User: The target is interleukin-1 from Laurasiatheria: SYLTVTVTIMPCKYPESLEKGKGVPIYLGIKQPEMCLYCEDIGGKPTLQLKNQKILDLYNHAEPVKPFLFYHETTGRTSTFESVAFPGWFIASSETNQPIFLTSELGNVYNTAFQLDFKV

The starting nanobody, numbered sequentially along its chain, is: EVQLLESGGGEVQPGGSLRLSCAASGFTSSLSYMSWYRQAPGKQREWVSIILLYDFTDYAESVKGRFTISRDNAKNTLYLQMSSLRAEDTAVYYCARSNYGGGVGNEGGYDYWGQGTLVTVKP

The predicted pose of the binder on its target:
């Protein structure tokens, strides 16, 4: 069975400085509390964080805010999310009840393919 | 063969309305940035409106509140609903598509363009 994660999504309006062919750059957040997913090097390792940040402010920013961006790529009904700031690192899950994280290991050890169901 | 084909242009009185269509065919990807541009006689082509992933939209200041961009993904068709038309809206209107890098106001990032449809707002 799949894990279901509810997030807010907004696309980046100014992708011209970003890498082509890697999918659409997007921002990811949650509503309560209002926070955004954010990638940061902690102890030499790209690490997924949750930061007190309004997603609409990122969307309206005149330049891409790369630590908050992910390339959204689709394959069939599933999606992957690669960090813009840390190429090769993807949002991943491992087991039920564990936090999502970043991984550069694209084998079967961690799940990097997610199904998006859009809500109105 | 990849094609974008605009339609719906014509003559209209000031204050009138028109709906432009852009039929897309031959595209294999559903993810895209699509925009409307326009070019008035003797002027440079200018960005009018964009529809982004998840149907987020943005507009040039000169058309905000008067124009609405939308699309029907089942029909592969982009629309521009134009209301409260003014003489300065007279132009050839083009639709444009980028799979990856178009963005707001970045004309050079659009890979595919239609031939245009003429909108004339009579004085």
């Amino acid at each position: 069975s799949y894990l279901t994660v509810t997030v807010t999504i907004m696309p980046c309006k100014y992708p011209e400085s970003l890498e082509k062919g890697k999918g659409v750059p997007i921002y990811l957040g949650i509503k309560q509390p209002e926070m955004c997913l954010y990638c940061e090097d902690i102890g030499g390792k790209p690490t997924l964080q949750l930061k007190n940040q309004k997603i609409l402010d990122l969307y309206n920013h005149a330049e891409p805010v790369k630590p908050f961006l992910f390339y959204h790529e689709t394959t069939g009904r599933t999606s992957t999310f690669e960090s813009v700031a840390f190429p090769g690192w993807f949002i991943a899950s491992s087991e039920t009840n564990q936090p999502i994280f970043l991984t550069s290991e694209l084998g079967n050890v961690y799940n990097t393919a997610f199904q998006l169901d859009f809500k109105v | 063969e990849v094609q974008l084909l605009e339609s719906g242009g014509g003559e209209v009185q000031p204050g009138g309305s028109l709906r432009l269509s852009c039929a897309a065919s031959g595209f294999t990807s559903s993810l895209s940035y699509m925009s409307w541009y326009r070019q008035a006689p003797g002027k440079q082509r200018e960005w009018v409106s964009i529809i982004l992933l998840y149907d987020f939209t943005d507009y040039a200041e000169s058309v905000k509140g008067r124009f609405t961009i939308s699309r029907d993904n089942a029909k592969n068709t982009l629309y521009l609903q134009m209301s409260s038309l003014r003489a300065e809206d007279t132009a050839v209107y083009y639709c444009a598509r980028s799979n990856y890098g178009g963005g707001v106001g970045n004309e050079g990032g659009y890979d595919y363009w239609g031939q245009g449809t003429l909108v004339t707002v009579k004085p």

Model: All structures and outcomes here come from computed predictions, with nothing measured in an assay.

User: What happens with proline in place of the binder's Val104?

Model: Predicted affinity is lower. In CDR3, Val104 rests against the target's Lys13 and Tyr14 and shares a backbone hydrogen bond with that lysine. Proline lacks an amide hydrogen and restricts the backbone, which may explain why the variant cannot be placed reliably.

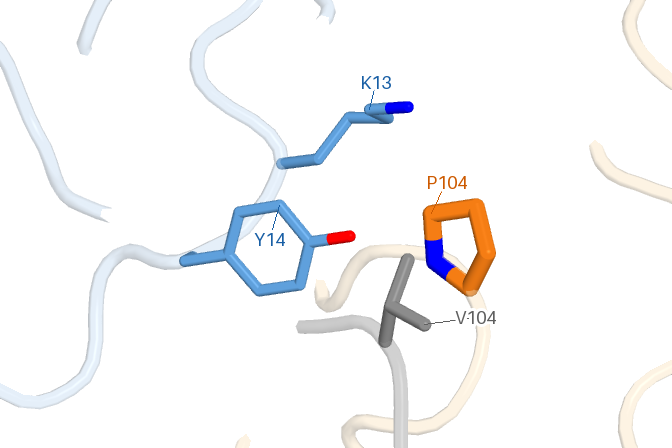
Proline in place of Val104 beside target Lys13 and Tyr14, with the old side chain gray, the new orange and target residues blue. Each close-up shows one of several predicted models, with close polar atoms joined by dashes; some don't hold up in repeat predictions, and the text doesn't count them.

User: And tryptophan in place of Phe56, with methionine in place of Gly101?

Model: The pair is far inferior by the score. Phe56 in CDR2 lies against target Met10, Pro11 and Tyr59, while Gly101 only grazes the target. The variant's binding position is uncertain, and added bulk at either site could be responsible.

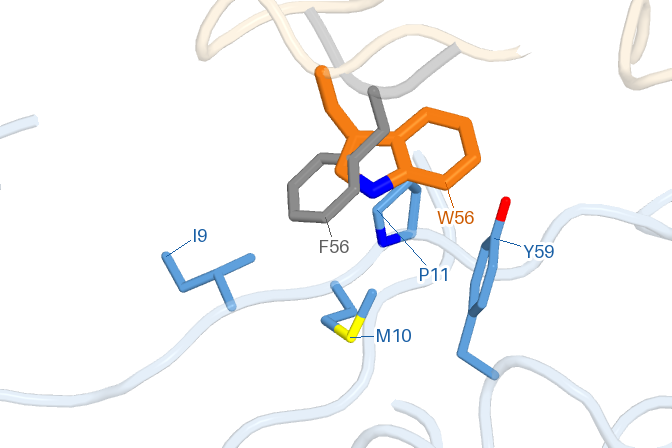
Tryptophan in place of Phe56, with target Ile9, Met10, Pro11 and Tyr59.

User: What about proline in place of Asp58?

Model: Predicted affinity is far lower, and no dependable complex emerges. Asp58 forms a salt bridge with target Lys13. Proline removes the charge and may also distort the backbone.

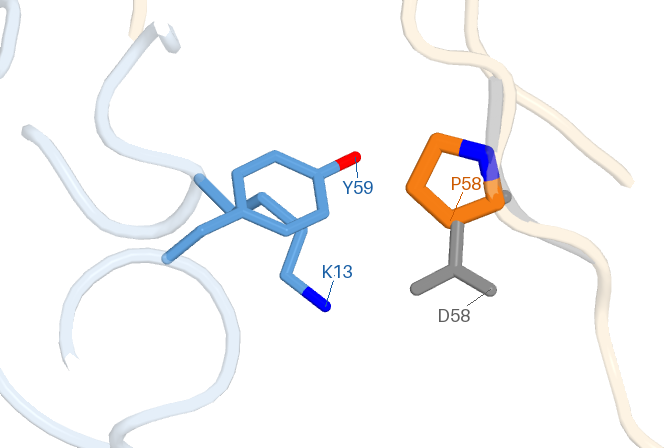
Proline in place of Asp58, overlaid on the earlier pose near target Lys13 and Tyr59.

User: Valine in place of Tyr54, plus methionine in place of Gly102?

Model: By the score, this is far inferior. Tyr54 contacts target Ile9, Ile26 and Phe118 and hydrogen-bonds to His72; Gly102 just brushes target Pro15. Valine probably cannot span the tyrosine's patch, but the new pose is unresolved and neither change is isolated.

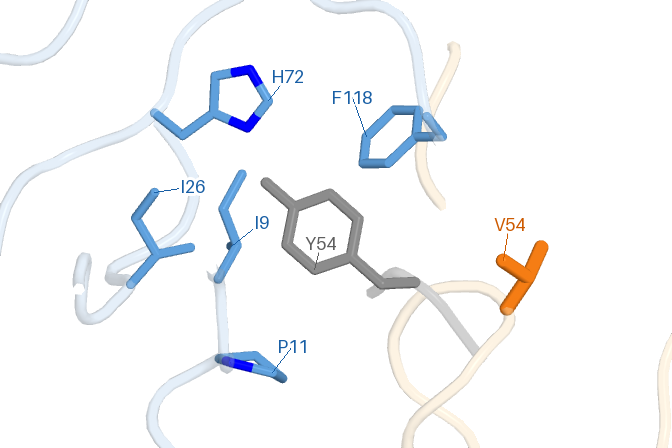
Valine in place of Tyr54, overlaid on the earlier pose near target Ile9, Ile26, His72 and Phe118.

User: How do phenylalanine in place of Thr57 and glutamine in place of Asp58 fare?

Model: They give much lower predicted affinity, with no convincing pose. Thr57 hardly meets target Tyr59, and neutral glutamine cannot keep the salt bridge to target Lys13. Lost charge, added bulk or both may matter.

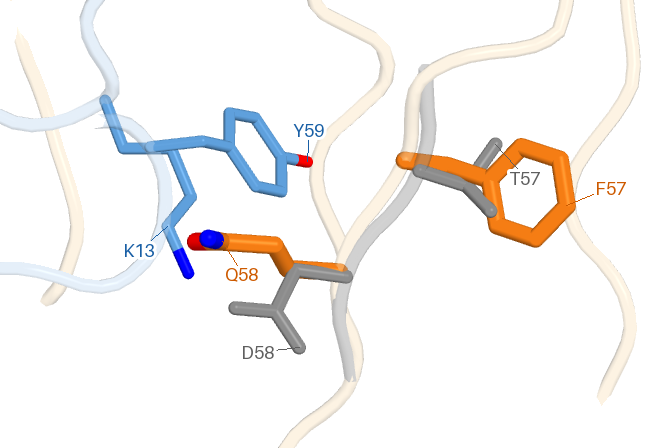
Phenylalanine and glutamine in place of Thr57 and Asp58, overlaid on the earlier pose near target Lys13 and Tyr59.

User: Tyrosine in place of Leu31, with aspartate in place of Phe56?

Model: This trial is far inferior by the score. Leu31 in CDR1 touches target Val24, but the replacements' contacts are uncertain. Aspartate seems ill suited to the target's nonpolar Met10 and Pro11, though the larger tyrosine could contribute.

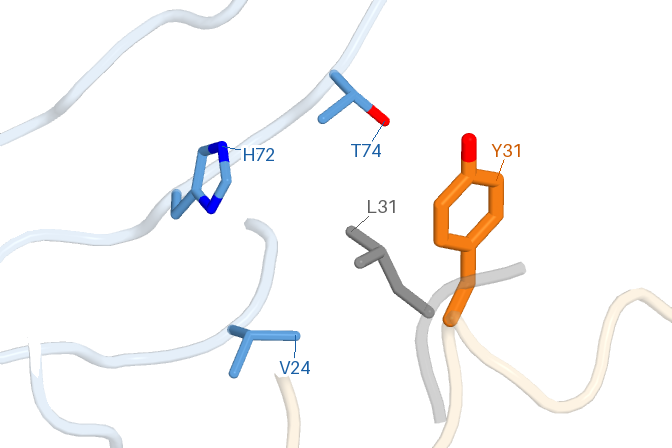
Tyrosine in place of Leu31, overlaid on the earlier pose near target Val24, His72 and Thr74.

User: What of methionine in place of Phe56 and valine in place of Gly103?

Model: Predicted affinity is much lower, and the binder finds no clear position. Methionine is hydrophobic but lacks phenylalanine's flat ring. Gly103 only skims target Lys13 and Pro15, yet valine there might crowd or stiffen the loop.

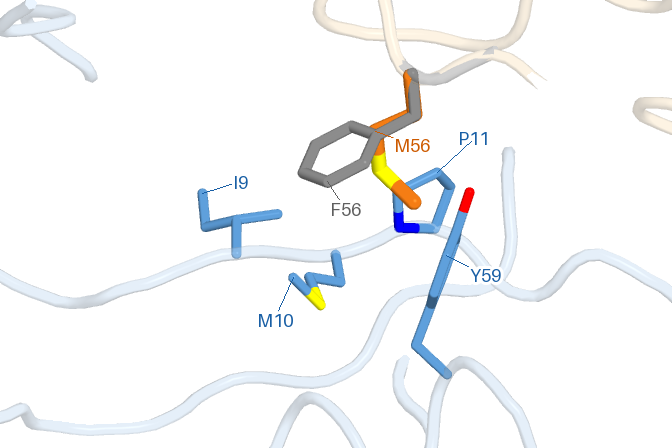
Methionine in place of Phe56, overlaid on the earlier pose near target Met10, Pro11 and Tyr59.

User: And tyrosine in place of Val104?

Model: It is far inferior by the score, with no trustworthy pose. The large ring may not fit where valine pairs its backbone with target Lys13. The starting sequence remains the working design.

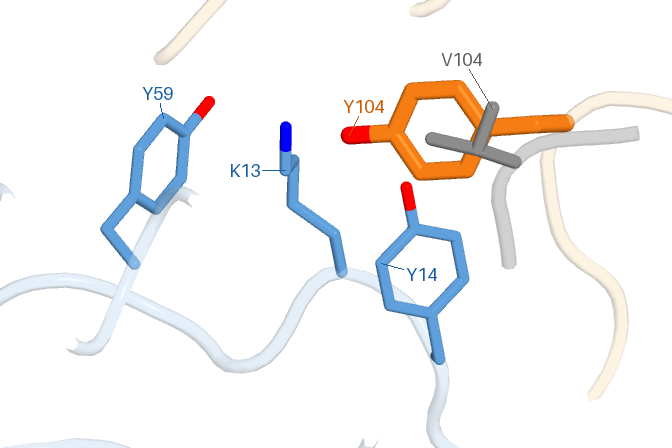
Tyrosine in place of Val104, with target Lys13, Tyr14 and Tyr59.

User: What does histidine in place of Leu31 do?

Model: Predicted affinity is higher, and this becomes the working design. Leucine's contact with target Val24 disappears, and histidine makes no lasting contact of its own. However, the binder's Tyr100, Leu52 and Asp58 gain packing against target Val24, Tyr59 and Lys13, respectively, suggesting an indirect benefit.

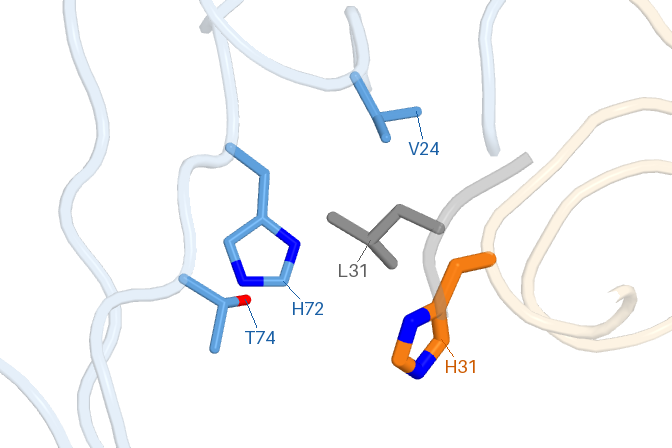
Histidine in place of Leu31, with target Val24, His72 and Thr74.

User: Glutamate in place of Asp58, together with lysine in place of Asn106?

Model: The pair is superior by the score, and both changes carry forward. Glu58 keeps the salt bridge to target Lys13 and adds a hydrogen bond to Tyr59, plausibly through its longer reach. Lys106 touches target Glu16 as asparagine does, with no salt bridge predicted. Neither change can take sole credit.

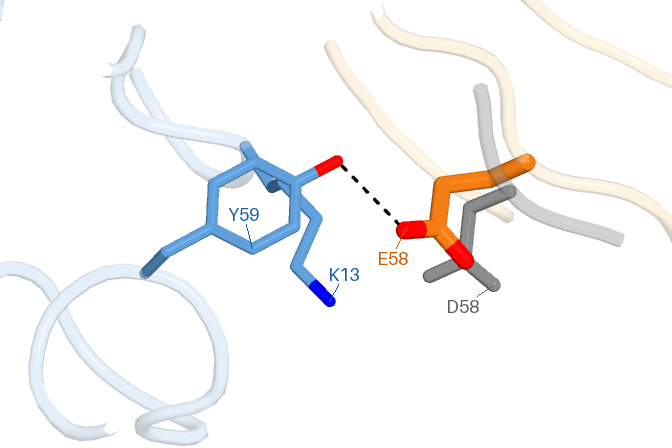
Glutamate in place of Asp58, with target Lys13 and Tyr59.

User: How about tryptophan in place of Tyr54 and methionine in place of Gly102?

Model: Predicted affinity is far lower, and the complex is poorly defined. Tryptophan lacks tyrosine's hydroxyl and may fit badly beside target His72. Met102 also accompanies the earlier valine at 54, so it could underlie both losses.

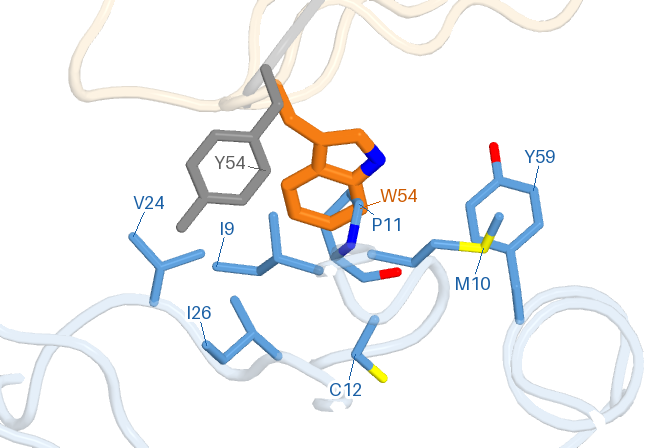
Tryptophan in place of Tyr54, overlaid on the earlier pose near target Ile9, Pro11 and Ile26.

User: Proline in place of Leu53, with aspartate in place of Glu58?

Model: Predicted affinity is about the same, so the working design stands. Pro53 preserves leucine's contact with target Val24. Asp58 keeps the salt bridge but loses its packing on target Lys13 and the bond to Tyr59. Elsewhere, the binder's Tyr54 and Tyr100 gain contacts while Tyr33 and Leu52 lose some, perhaps balancing out.

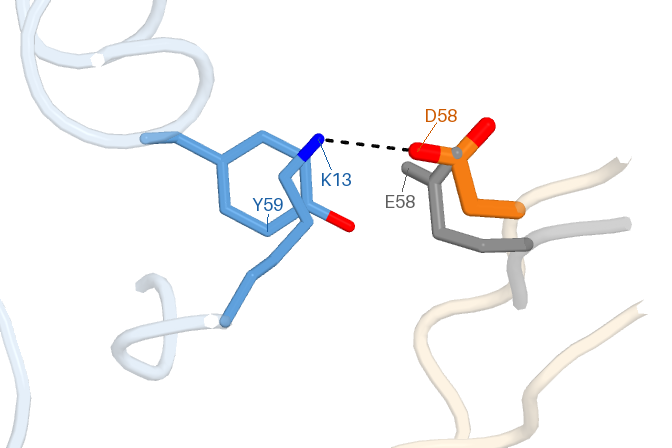
Aspartate in place of Glu58, with target Lys13 and Tyr59.

User: What about asparagine in place of Tyr100 and tryptophan in place of Val104?

Model: Together they are far inferior by the score. Tyr100 covers target Gly23, Val24 and Pro25, whereas asparagine meets only Lys20. Trp104 still touches target Tyr14 but loses the packing and backbone bond with Lys13. Either loss could explain the drop.

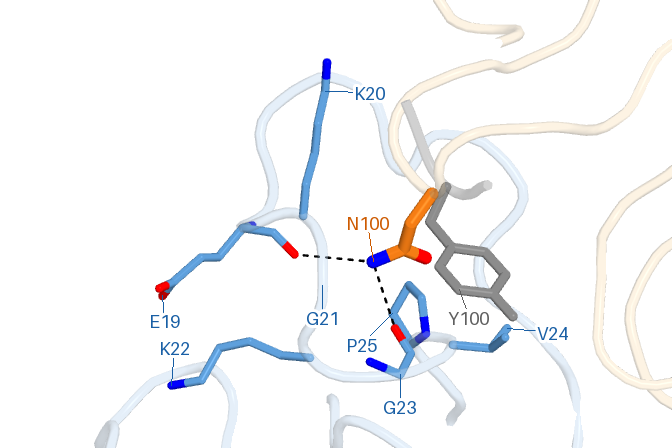
Asparagine in place of Tyr100, with the target stretch from Glu19 to Pro25.

User: Methionine in place of Leu53, plus asparagine in place of Lys106?

Model: Predicted affinity is higher, and both enter the working design. Met53 sits against target Val24 as leucine does, while the restored Asn106 now hydrogen-bonds to target Glu16. That bond or methionine's flexibility may help; this trial cannot separate them.

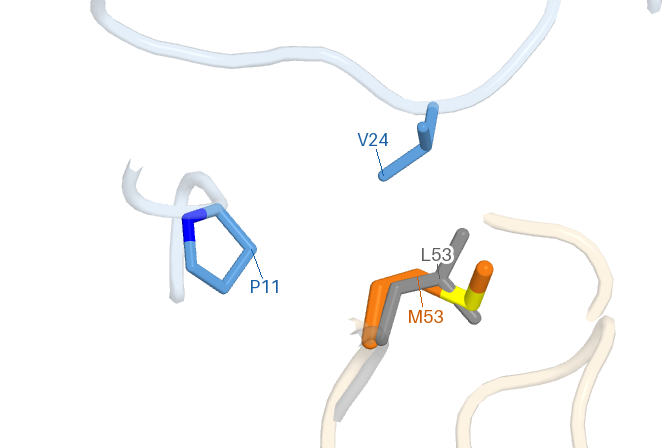
Methionine in place of Leu53, with target Pro11 and Val24.

User: And glycine in place of Phe56, with phenylalanine in place of Gly102?

Model: The variant is far inferior by the score and lacks a reliable pose. Glycine removes the ring that meets target Met10, Pro11 and Tyr59, while Phe102 may crowd a loop that otherwise skirts target Pro15 and Glu16.

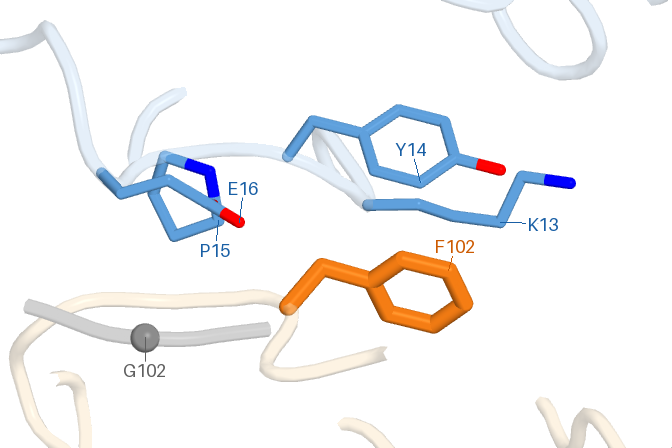
Phenylalanine in place of Gly102, overlaid on the earlier pose near target Lys13 through Glu16.

User: What happens with leucine in place of His31?

Model: Predicted affinity is lower, so histidine stays. Leucine reaches target Thr74, but the binder's Tyr33 and Tyr54 lose target Pro11, and Tyr100 loses target Val24. A direct contact here seems to come at the expense of packing elsewhere.

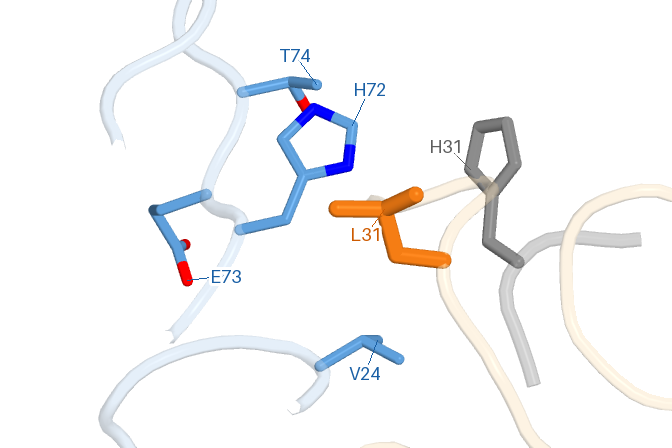
Leucine in place of His31, with target Val24, His72, Glu73 and Thr74.

User: Isoleucine in place of Tyr33, with leucine in place of Tyr54?

Model: The result is much lower predicted affinity. Tyr33 lies against target Pro11, Pro15 and Val24 and hydrogen-bonds to the Cys12 backbone; isoleucine holds none of these. Leu54 retains target Ile9 and Phe118 but loses Pro11, Ile26 and the His72 bond. Both replacements lack the ring and hydroxyl, though their shares of the loss are unknown.

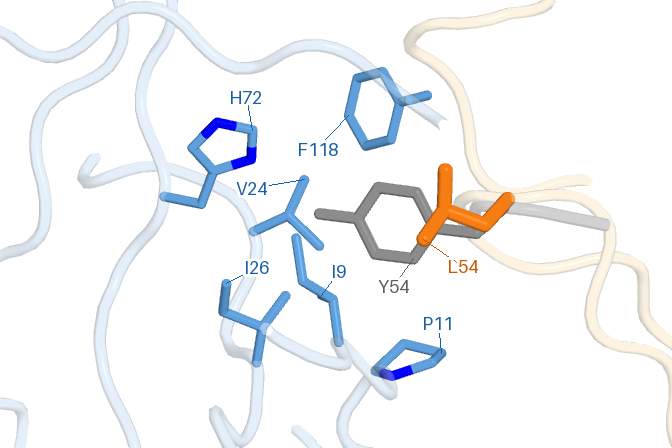
Leucine in place of Tyr54, with target Ile9, Pro11, Ile26, His72 and Phe118.

User: Which design is best overall?

Model: The working design with His31, Met53 and Glu58 is far superior to the start by the score, and its interface is confidently predicted: EVQLLESGGGEVQPGGSLRLSCAASGFTSSHSYMSWYRQAPGKQREWVSIILMYDFTEYAESVKGRFTISRDNAKNTLYLQMSSLRAEDTAVYYCARSNYGGGVGNEGGYDYWGQGTLVTVKP

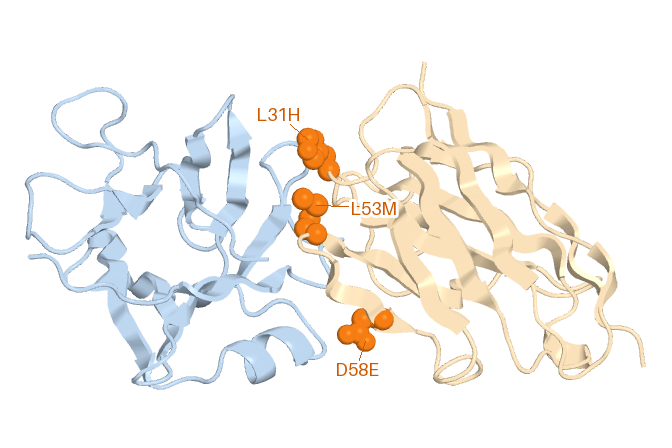
The final complex, with the target pale blue, the binder pale orange and side chains differing from the start as orange spheres.

User: What does this target want from a binder?

Model: The predictions favor aromatic rings over its largely nonpolar patches: Tyr33 and Tyr54, which also hydrogen-bond to target Cys12 and His72; Phe56 against target Met10, Pro11 and Tyr59; and Tyr100 across target Gly23 to Pro25. Evidence for these comes from contacts and paired changes. The binder's Leu52 and Met53 add hydrophobic packing.

At target Lys13, they favor an acidic binder residue 58 and compact Val104 with its backbone bond. The best design also offers Asn106 to target Glu16, and histidine outranks leucine at binder position 31 despite making no stable contact.

They disfavor proline at binder positions 58 and 104, large rings at 104, and replacing the interface aromatics. The glycines at 101 to 103 are probably best kept, although every trial that enlarges one also changes an aromatic.